# A nanobody against an acidic patch of a UPF0033 protein

The binder covers a surface of loops, strands and helix, rich in aspartate and glutamate, on a UPF0033 domain-containing protein from Bacillota.

Target: MYAGKGRKGEYMEIAGIKIDDQVDITDKVCPLTFVKAKVALDELEDGEVIAIRMNDGEPVQNVPRSIKEEGHQILKLVNNEDGTYNLIVKKVDDEA

Starting nanobody: QVQLQESGGGLVQPGGSLRLSCAASGSTSNFRAMGWYRQTPGNQRELVATITRVGNEHYADSLKGRFTISRENAENTVYLQMNSLKPEDTAIYYCKYRDGPVGGGRYPYWGQGTQVTVSS

This is the structural model for those sequences.
Amino acid sequence: MYAGKGRKGEYMEIAGIKIDDQVDITDKVCPLTFVKAKVALDELEDGEVIAIRMNDGEPVQNVPRSIKEEGHQILKLVNNEDGTYNLIVKKVDDEA
Amino acid sequence: QVQLQESGGGLVQPGGSLRLSCAASGSTSNFRAMGWYRQTPGNQRELVATITRVGNEHYADSLKGRFTISRENAENTVYLQMNSLKPEDTAIYYCKYRDGPVGGGRYPYWGQGTQVTVSS
């Protein structure tokens, strides 16, 4: 049985924000949480928006800070029903 | 594993229009995004426009309003409609294909490029 429910031709939204891509870093611990997030961001183009799913605790404090230090824009941090968070990030190239 | 075929470039007068096409074939089931870049001699490739698998369009700020990207899902083809062309739009235009999922460190696929020349 195919369990996937592909949304062909539809875009995804989280908290009213259109999302181009998603990455889940809940399987990582520091510093690999930021490393996986950075690899995903490096694969995006300027202006594209990604949702980064992360565990509560250390990642919620450190990953957003590290992403801002890289020059990207944090749009929102959303608490999910399962206690994880989605960090919504807009990729920003060198414009700062 | 993904092959890109670009077409639609050429010589056009200032104020004119061109429509570029890029058809992707091969192993395209993990398609993530396609887009267009341009490059002049001695410079790095610069983003023109992208369209993601969810249909979101992104443009370089300086080109917004003159260029439009679109995608034909059934044929895995993207188009770049270029209007009100200026001599500074003269460049080689490259198609870029991004495979998914993100975070895997995958390298994008690039086309061979098509020349656009805007000159009177």

Numbering is sequential along each chain. Initially, the binder's CDR2 loop lies against target Asp20, while CDR3 reaches target Glu43, Glu45 and Glu48. All structures and binding changes here come from computation, not experiment.

Each trial makes swaps in the parent, the best design so far. Swapped residues are always the binder's, and those they touch are the target's.

## CDR2 and the neighbouring loops

Problem: Val54 rests against Tyr11, Pro101 grazes Glu43, and Tyr107 has no lasting contact. Are leucine in place of Val54, histidine in place of Pro101 and leucine in place of Tyr107 expected to increase affinity?

Solution: Yes, an increase is expected, and this becomes the parent. The binder shifts, and Leu54 nestles against Met12 and Ile19 through Gln22, hydrogen-bonding to Met12 backbone to backbone. Binder Arg53 gains a salt bridge to Asp21. Leucine's longer reach may help, though no swap is isolated.

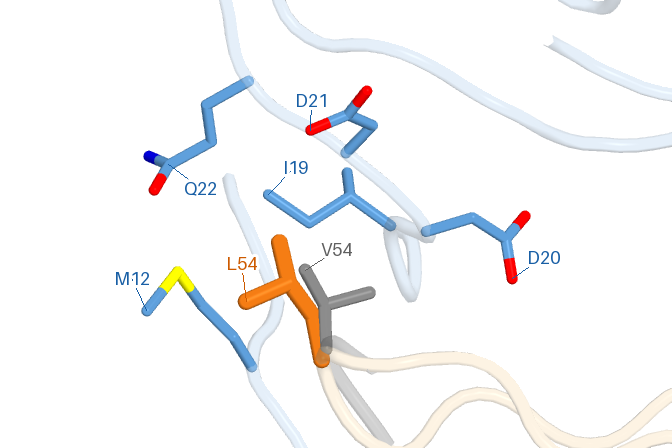
Leucine (orange) in place of Val54 (gray, old binder overlaid on the new pose), with target Met12 and Ile19 through Gln22 (blue). Only one of the repeated predictions is pictured each time, with dashes for its possible hydrogen bonds; the discussion ignores those that don't recur across predictions.

Problem: Arg32 forms salt bridges with Asp21 and Glu43, and Thr52 hydrogen-bonds to Asp20. Do isoleucine in place of Arg32 and valine in place of Thr52 make a stronger or weaker binder?

Solution: Much weaker, by prediction. Ile32 still touches Glu43 and Val52 touches Asp20, but the polar bonds vanish. Hydrocarbon side chains probably suit these carboxylates poorly.

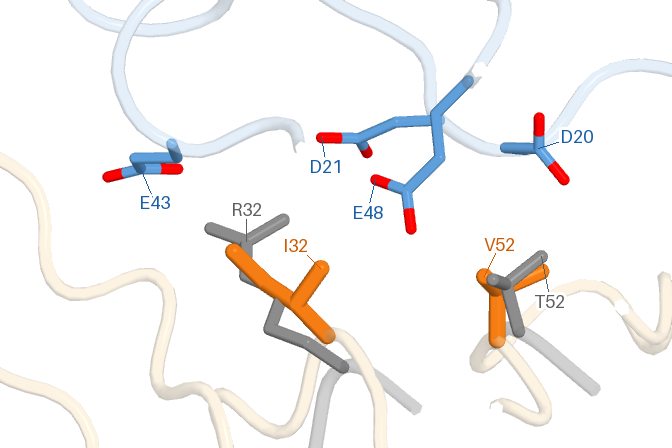
Swaps to Ile32 and Val52, with target Asp20, Asp21 and Glu43.

Problem: Leu54 lies against Met12, His58 hydrogen-bonds to Asp20, and Arg98 pairs with Glu45 and Glu48. Do serine in place of Leu54 and tyrosine in place of both His58 and Arg98 enhance binding?

Solution: No, predicted binding falls sharply. No reliable pose emerges, so lost packing and charge are only possible causes.

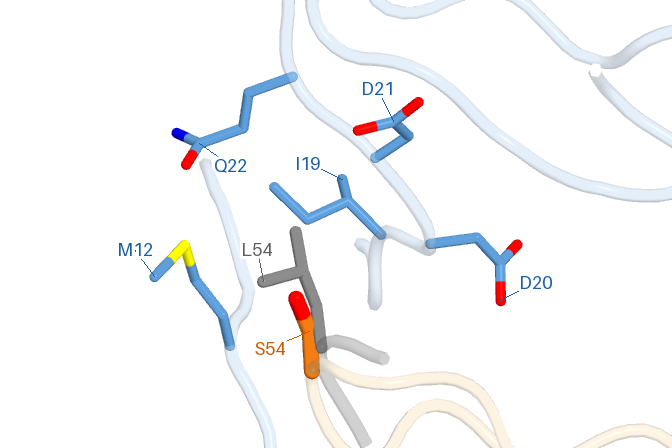
The swap to Ser54, overlaid on the parent's pose, with target Met12 and Ile19.

Problem: Leu54 contacts Met12, Asn56 hydrogen-bonds to Asp20, and His101 brushes Glu43. Should valine in place of Leu54, leucine in place of Asn56 and serine in place of His101 raise affinity?

Solution: No, a large decrease is expected. The binder's placement is uncertain, but leucine's side chain cannot supply asparagine's hydrogen bond, which may contribute.

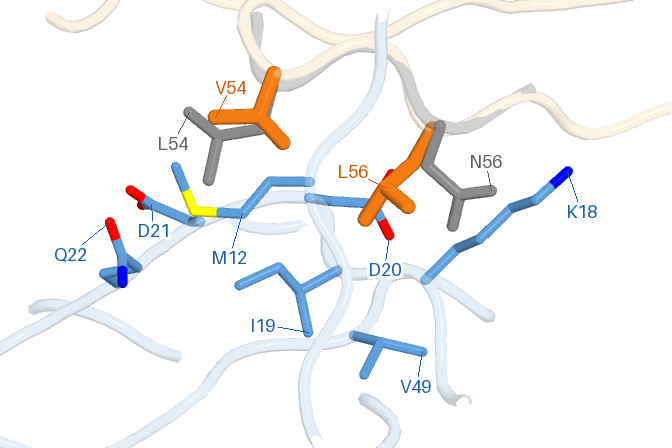
Swaps to Val54 and Leu56, overlaid on the parent's pose, with target Met12, Lys18 and Asp20.

## Around target Glu45 and Asp20

Problem: Gly55 skims Glu10 and Tyr11, Lys96 pairs with Glu45, and Arg98 with Glu45 and Glu48. Is binding stronger or weaker with glutamine in place of Gly55, tyrosine in place of Lys96 and alanine in place of Arg98?

Solution: Weaker, as modelled. Gln55 meets Glu10 and Tyr11, Tyr96 hydrogen-bonds to Glu45, and Ala98 loses touch. The missing salt bridges probably outweigh these gains, even though binder Arg106 picks up Glu48.

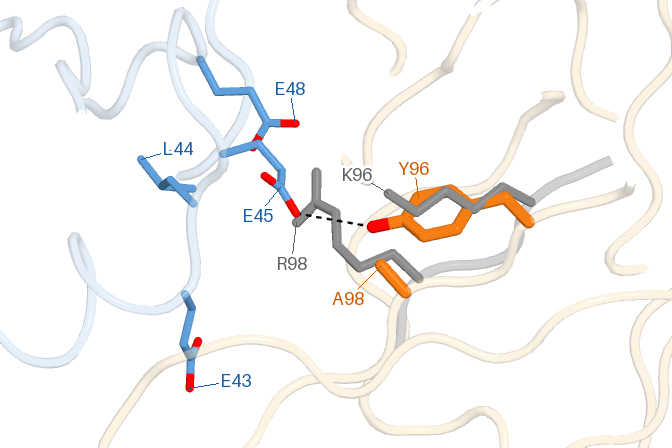
Swaps to Tyr96 and Ala98, with target Glu45 and Glu48.

Problem: Thr52 and His58 hydrogen-bond to Asp20, while Gly55 hardly reaches Glu10 and Tyr11. Do asparagine in place of both Thr52 and His58 and lysine in place of Gly55 enhance binding?

Solution: No, computed binding drops greatly, with no dependable pose. Asparagine can also donate hydrogen bonds, so geometry may matter here, although Lys55 could share the blame.

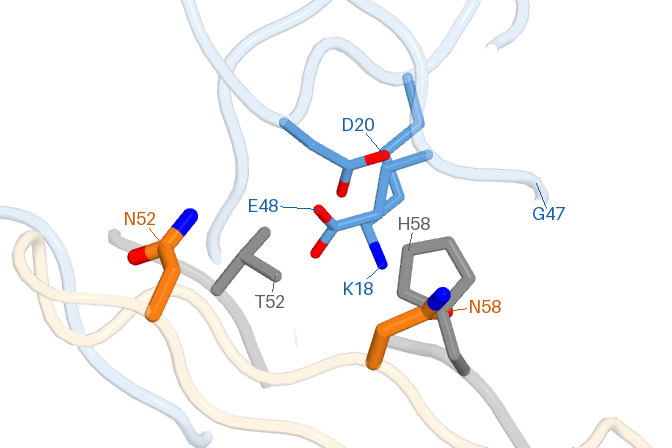
Swaps to Asn52 and Asn58, with target Asp20 and Glu48.

Problem: Leu54 fits against Met12 and Ile19 through Gln22. Is tyrosine in place of Leu54 expected to increase affinity?

Solution: No, a steep decrease is expected. The pose is unresolved, but a rigid aromatic ring may fit less well than leucine.

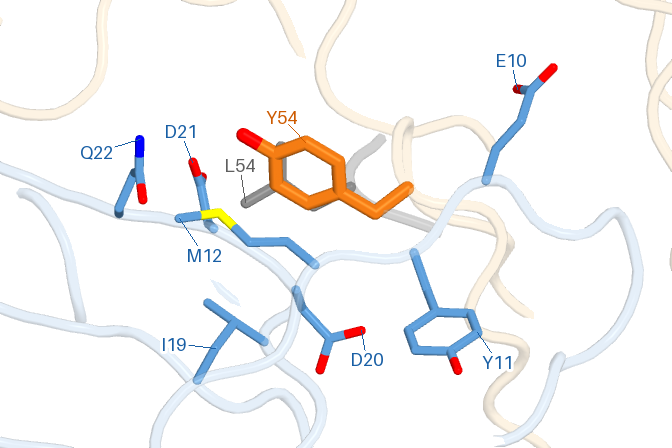
The swap to Tyr54, with target Tyr11, Met12 and Ile19.

Problem: Leu54 touches Met12, and Asn56 touches Lys18 and bonds to Asp20. Do histidine in place of Leu54 and glutamate in place of Asn56 strengthen or weaken binding?

Solution: They greatly weaken predicted binding, leaving no trustworthy pose. Repulsion between Glu56 and target Asp20 is plausible, as is poorer packing by His54.

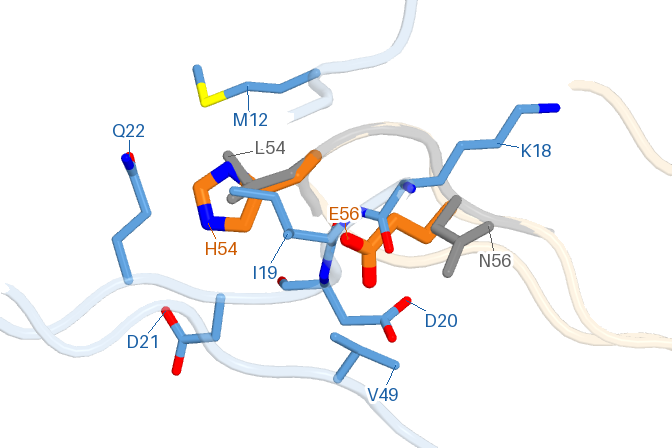
Swaps to His54 and Glu56, overlaid on the parent's pose, with target Met12, Lys18 and Asp20.

Problem: His58 bonds to Asp20 and touches Glu48, while His101 grazes Glu43. Do isoleucine in place of His58 and proline in place of His101 enhance binding?

Solution: No, modelled binding is much reduced. The binder shifts, with Ile58 against Gly47 and Glu48 and Pro101 grazing Glu43. The bond from position 58 to Asp20 disappears, as do those from Arg53 to Asp21 and Leu54 to Met12, probably explaining the loss.

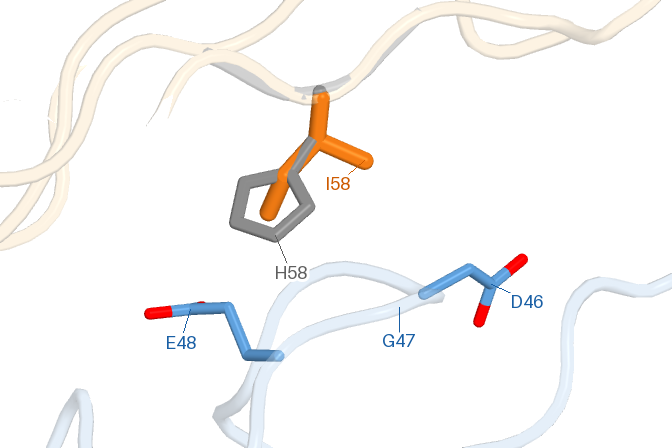
The swap to Ile58, old binder overlaid on the new pose, with target Gly47 and Glu48.

Problem: Leu54 meets Met12, while Asn56 and His58 bond to Asp20. Should tyrosine in place of both Leu54 and His58, with threonine in place of Asn56, raise affinity?

Solution: No, a large decrease is expected, and the binder cannot be placed reliably. Tyr54 alone does similar damage, so this trial says little about the other swaps.

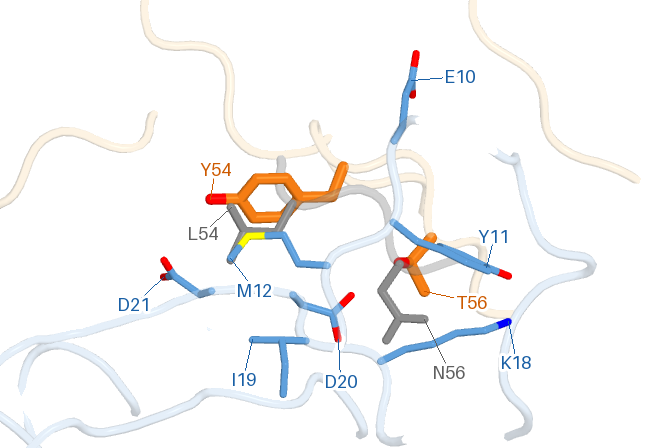
Swaps to Tyr54 and Thr56, with target Met12, Lys18 and Asp20.

## CDR3 and the target's glutamates

Problem: Lys96 forms a salt bridge with Glu45, and Gly100 has no regular partner. Does arginine in place of both Lys96 and Gly100 make a stronger or weaker binder?

Solution: Stronger, by prediction, and both swaps carry forward. Arg96 keeps the bridge and Arg100 just reaches Glu43. The contacts hardly explain the gain, though added positive charge may suit this acidic surface.

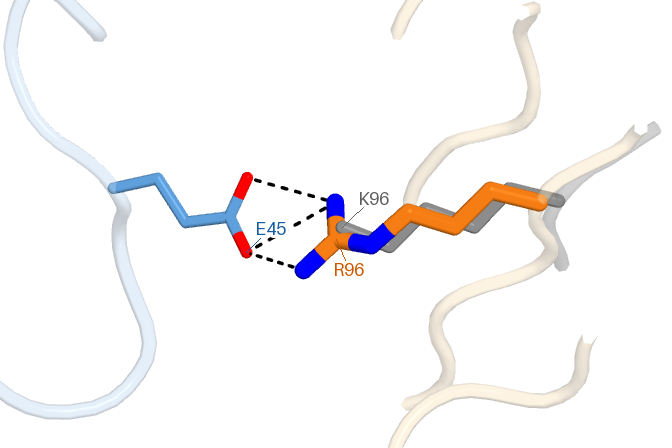
The swap to Arg96, with target Glu45.

Problem: Leu54 lies against Met12, and His101 brushes Glu43. Do tyrosine in place of Leu54 and arginine in place of His101 enhance binding?

Solution: No, they reduce predicted binding. Tyr54 keeps leucine's contacts and adds a hydrogen bond to Gln22, while Arg101 settles against Glu43. These contacts do not explain the decline.

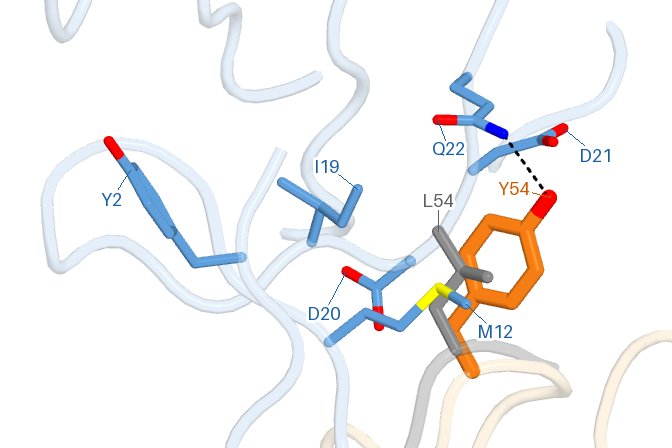
The swap to Tyr54, with target Met12 and Gln22.

Problem: His58 bonds to Asp20, and Arg98 pairs with Glu45 and Glu48. Are alanine in place of His58 and tyrosine in place of Arg98 expected to increase affinity?

Solution: No, a large decrease is expected, without a clear pose. Removing partners for carboxylates in both regions is the likely cause.

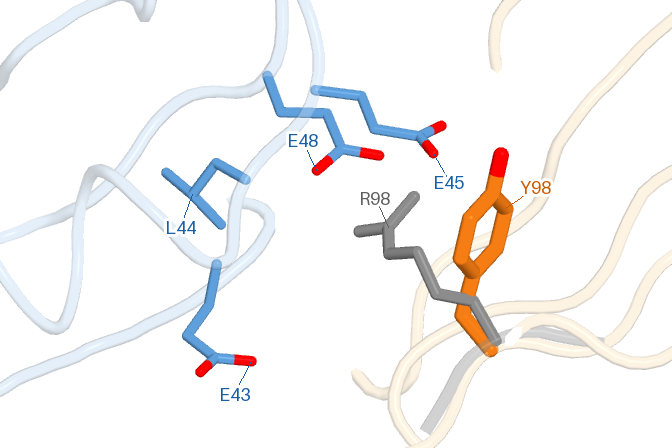
The swap to Tyr98, overlaid on the parent's pose, with target Glu45 and Glu48.

## CDR2 along target Lys18 to Gln22

Problem: Asn56 touches Lys18 and hydrogen-bonds to Asp20. Is the variant with glycine in place of Asn56 a stronger or weaker binder than the parent?

Solution: Far weaker, as computed. Gly56 only skims Ile19 and Asp20. The lost bond and packing probably matter, and glycine may also loosen the loop.

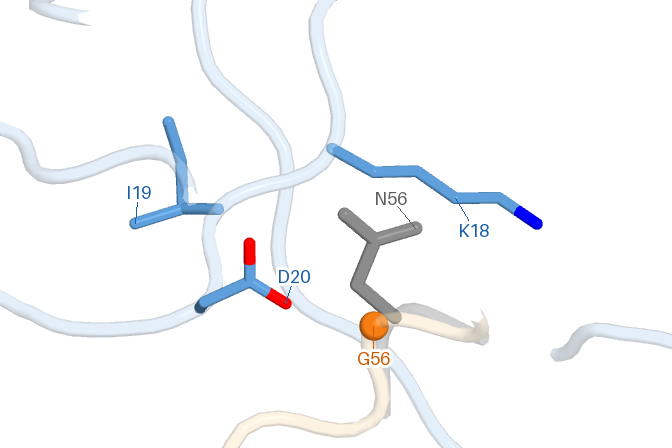
The swap to Gly56, with target Lys18, Ile19 and Asp20.

Problem: Arg53 forms a salt bridge with Asp21. Does tyrosine in place of Arg53 enhance binding?

Solution: Yes, it enhances predicted binding and joins the parent. Tyr53 both hydrogen-bonds to Asp21 and rests against it, apparently a better arrangement than the salt bridge.

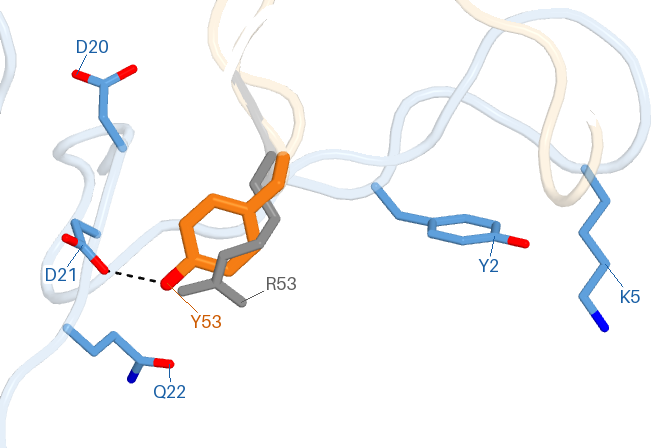
The swap to Tyr53, with target Asp20, Asp21 and Gln22.

Problem: Leu54 now contacts Met12 and Ile19 through Asp21. In this parent, should tyrosine in place of Leu54 raise affinity?

Solution: No, a large decrease is expected. The backbone bond moves from target Met12 to Tyr11, and binder Tyr53 loses Asp21. The bulkier ring may disturb how the loop sits.

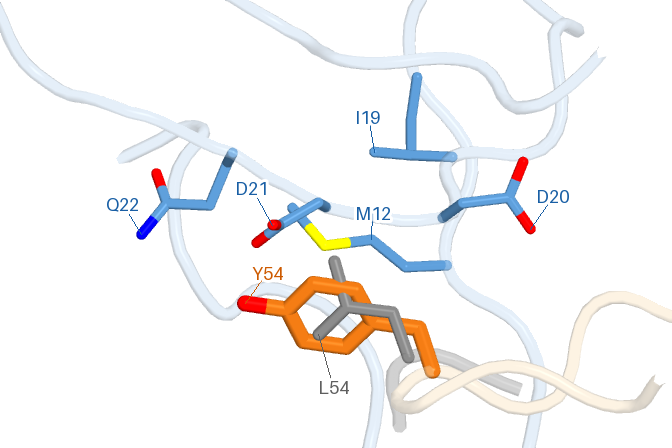
The swap to Tyr54, with target Met12 and Ile19 through Gln22.

## The whole interface

The best design carries Tyr53, Leu54, Arg96, Arg100, His101 and Leu107. Its interface is confidently modelled, and it is predicted to bind far better than the starting nanobody.

Final sequence: QVQLQESGGGLVQPGGSLRLSCAASGSTSNFRAMGWYRQTPGNQRELVATITYLGNEHYADSLKGRFTISRENAENTVYLQMNSLKPEDTAIYYCRYRDRHVGGGRLPYWGQGTQVTVSS

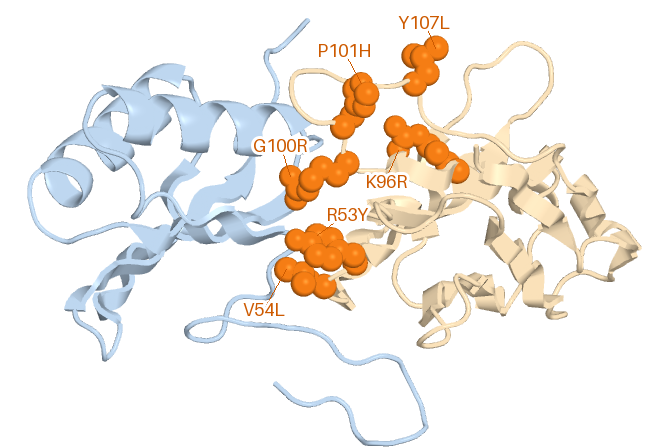
The final complex, with the target pale blue, the binder pale orange and side chains changed from the start as orange spheres.

The predictions favor hydrogen-bond donors around target Asp20, supplied by binder Thr52, Asn56 and His58, of which only Asn56 is tested alone. They also favor tyrosine at binder position 53 against target Asp21, and a medium-sized aliphatic leucine at 54 against target Met12 and Ile19. In CDR3, they favor positive side chains at 96 and 98, facing target Glu45 and Glu48.

They argue against tyrosine at 54, against stripping target Asp20 of its polar partners, and against combinations that remove CDR3's salt bridges.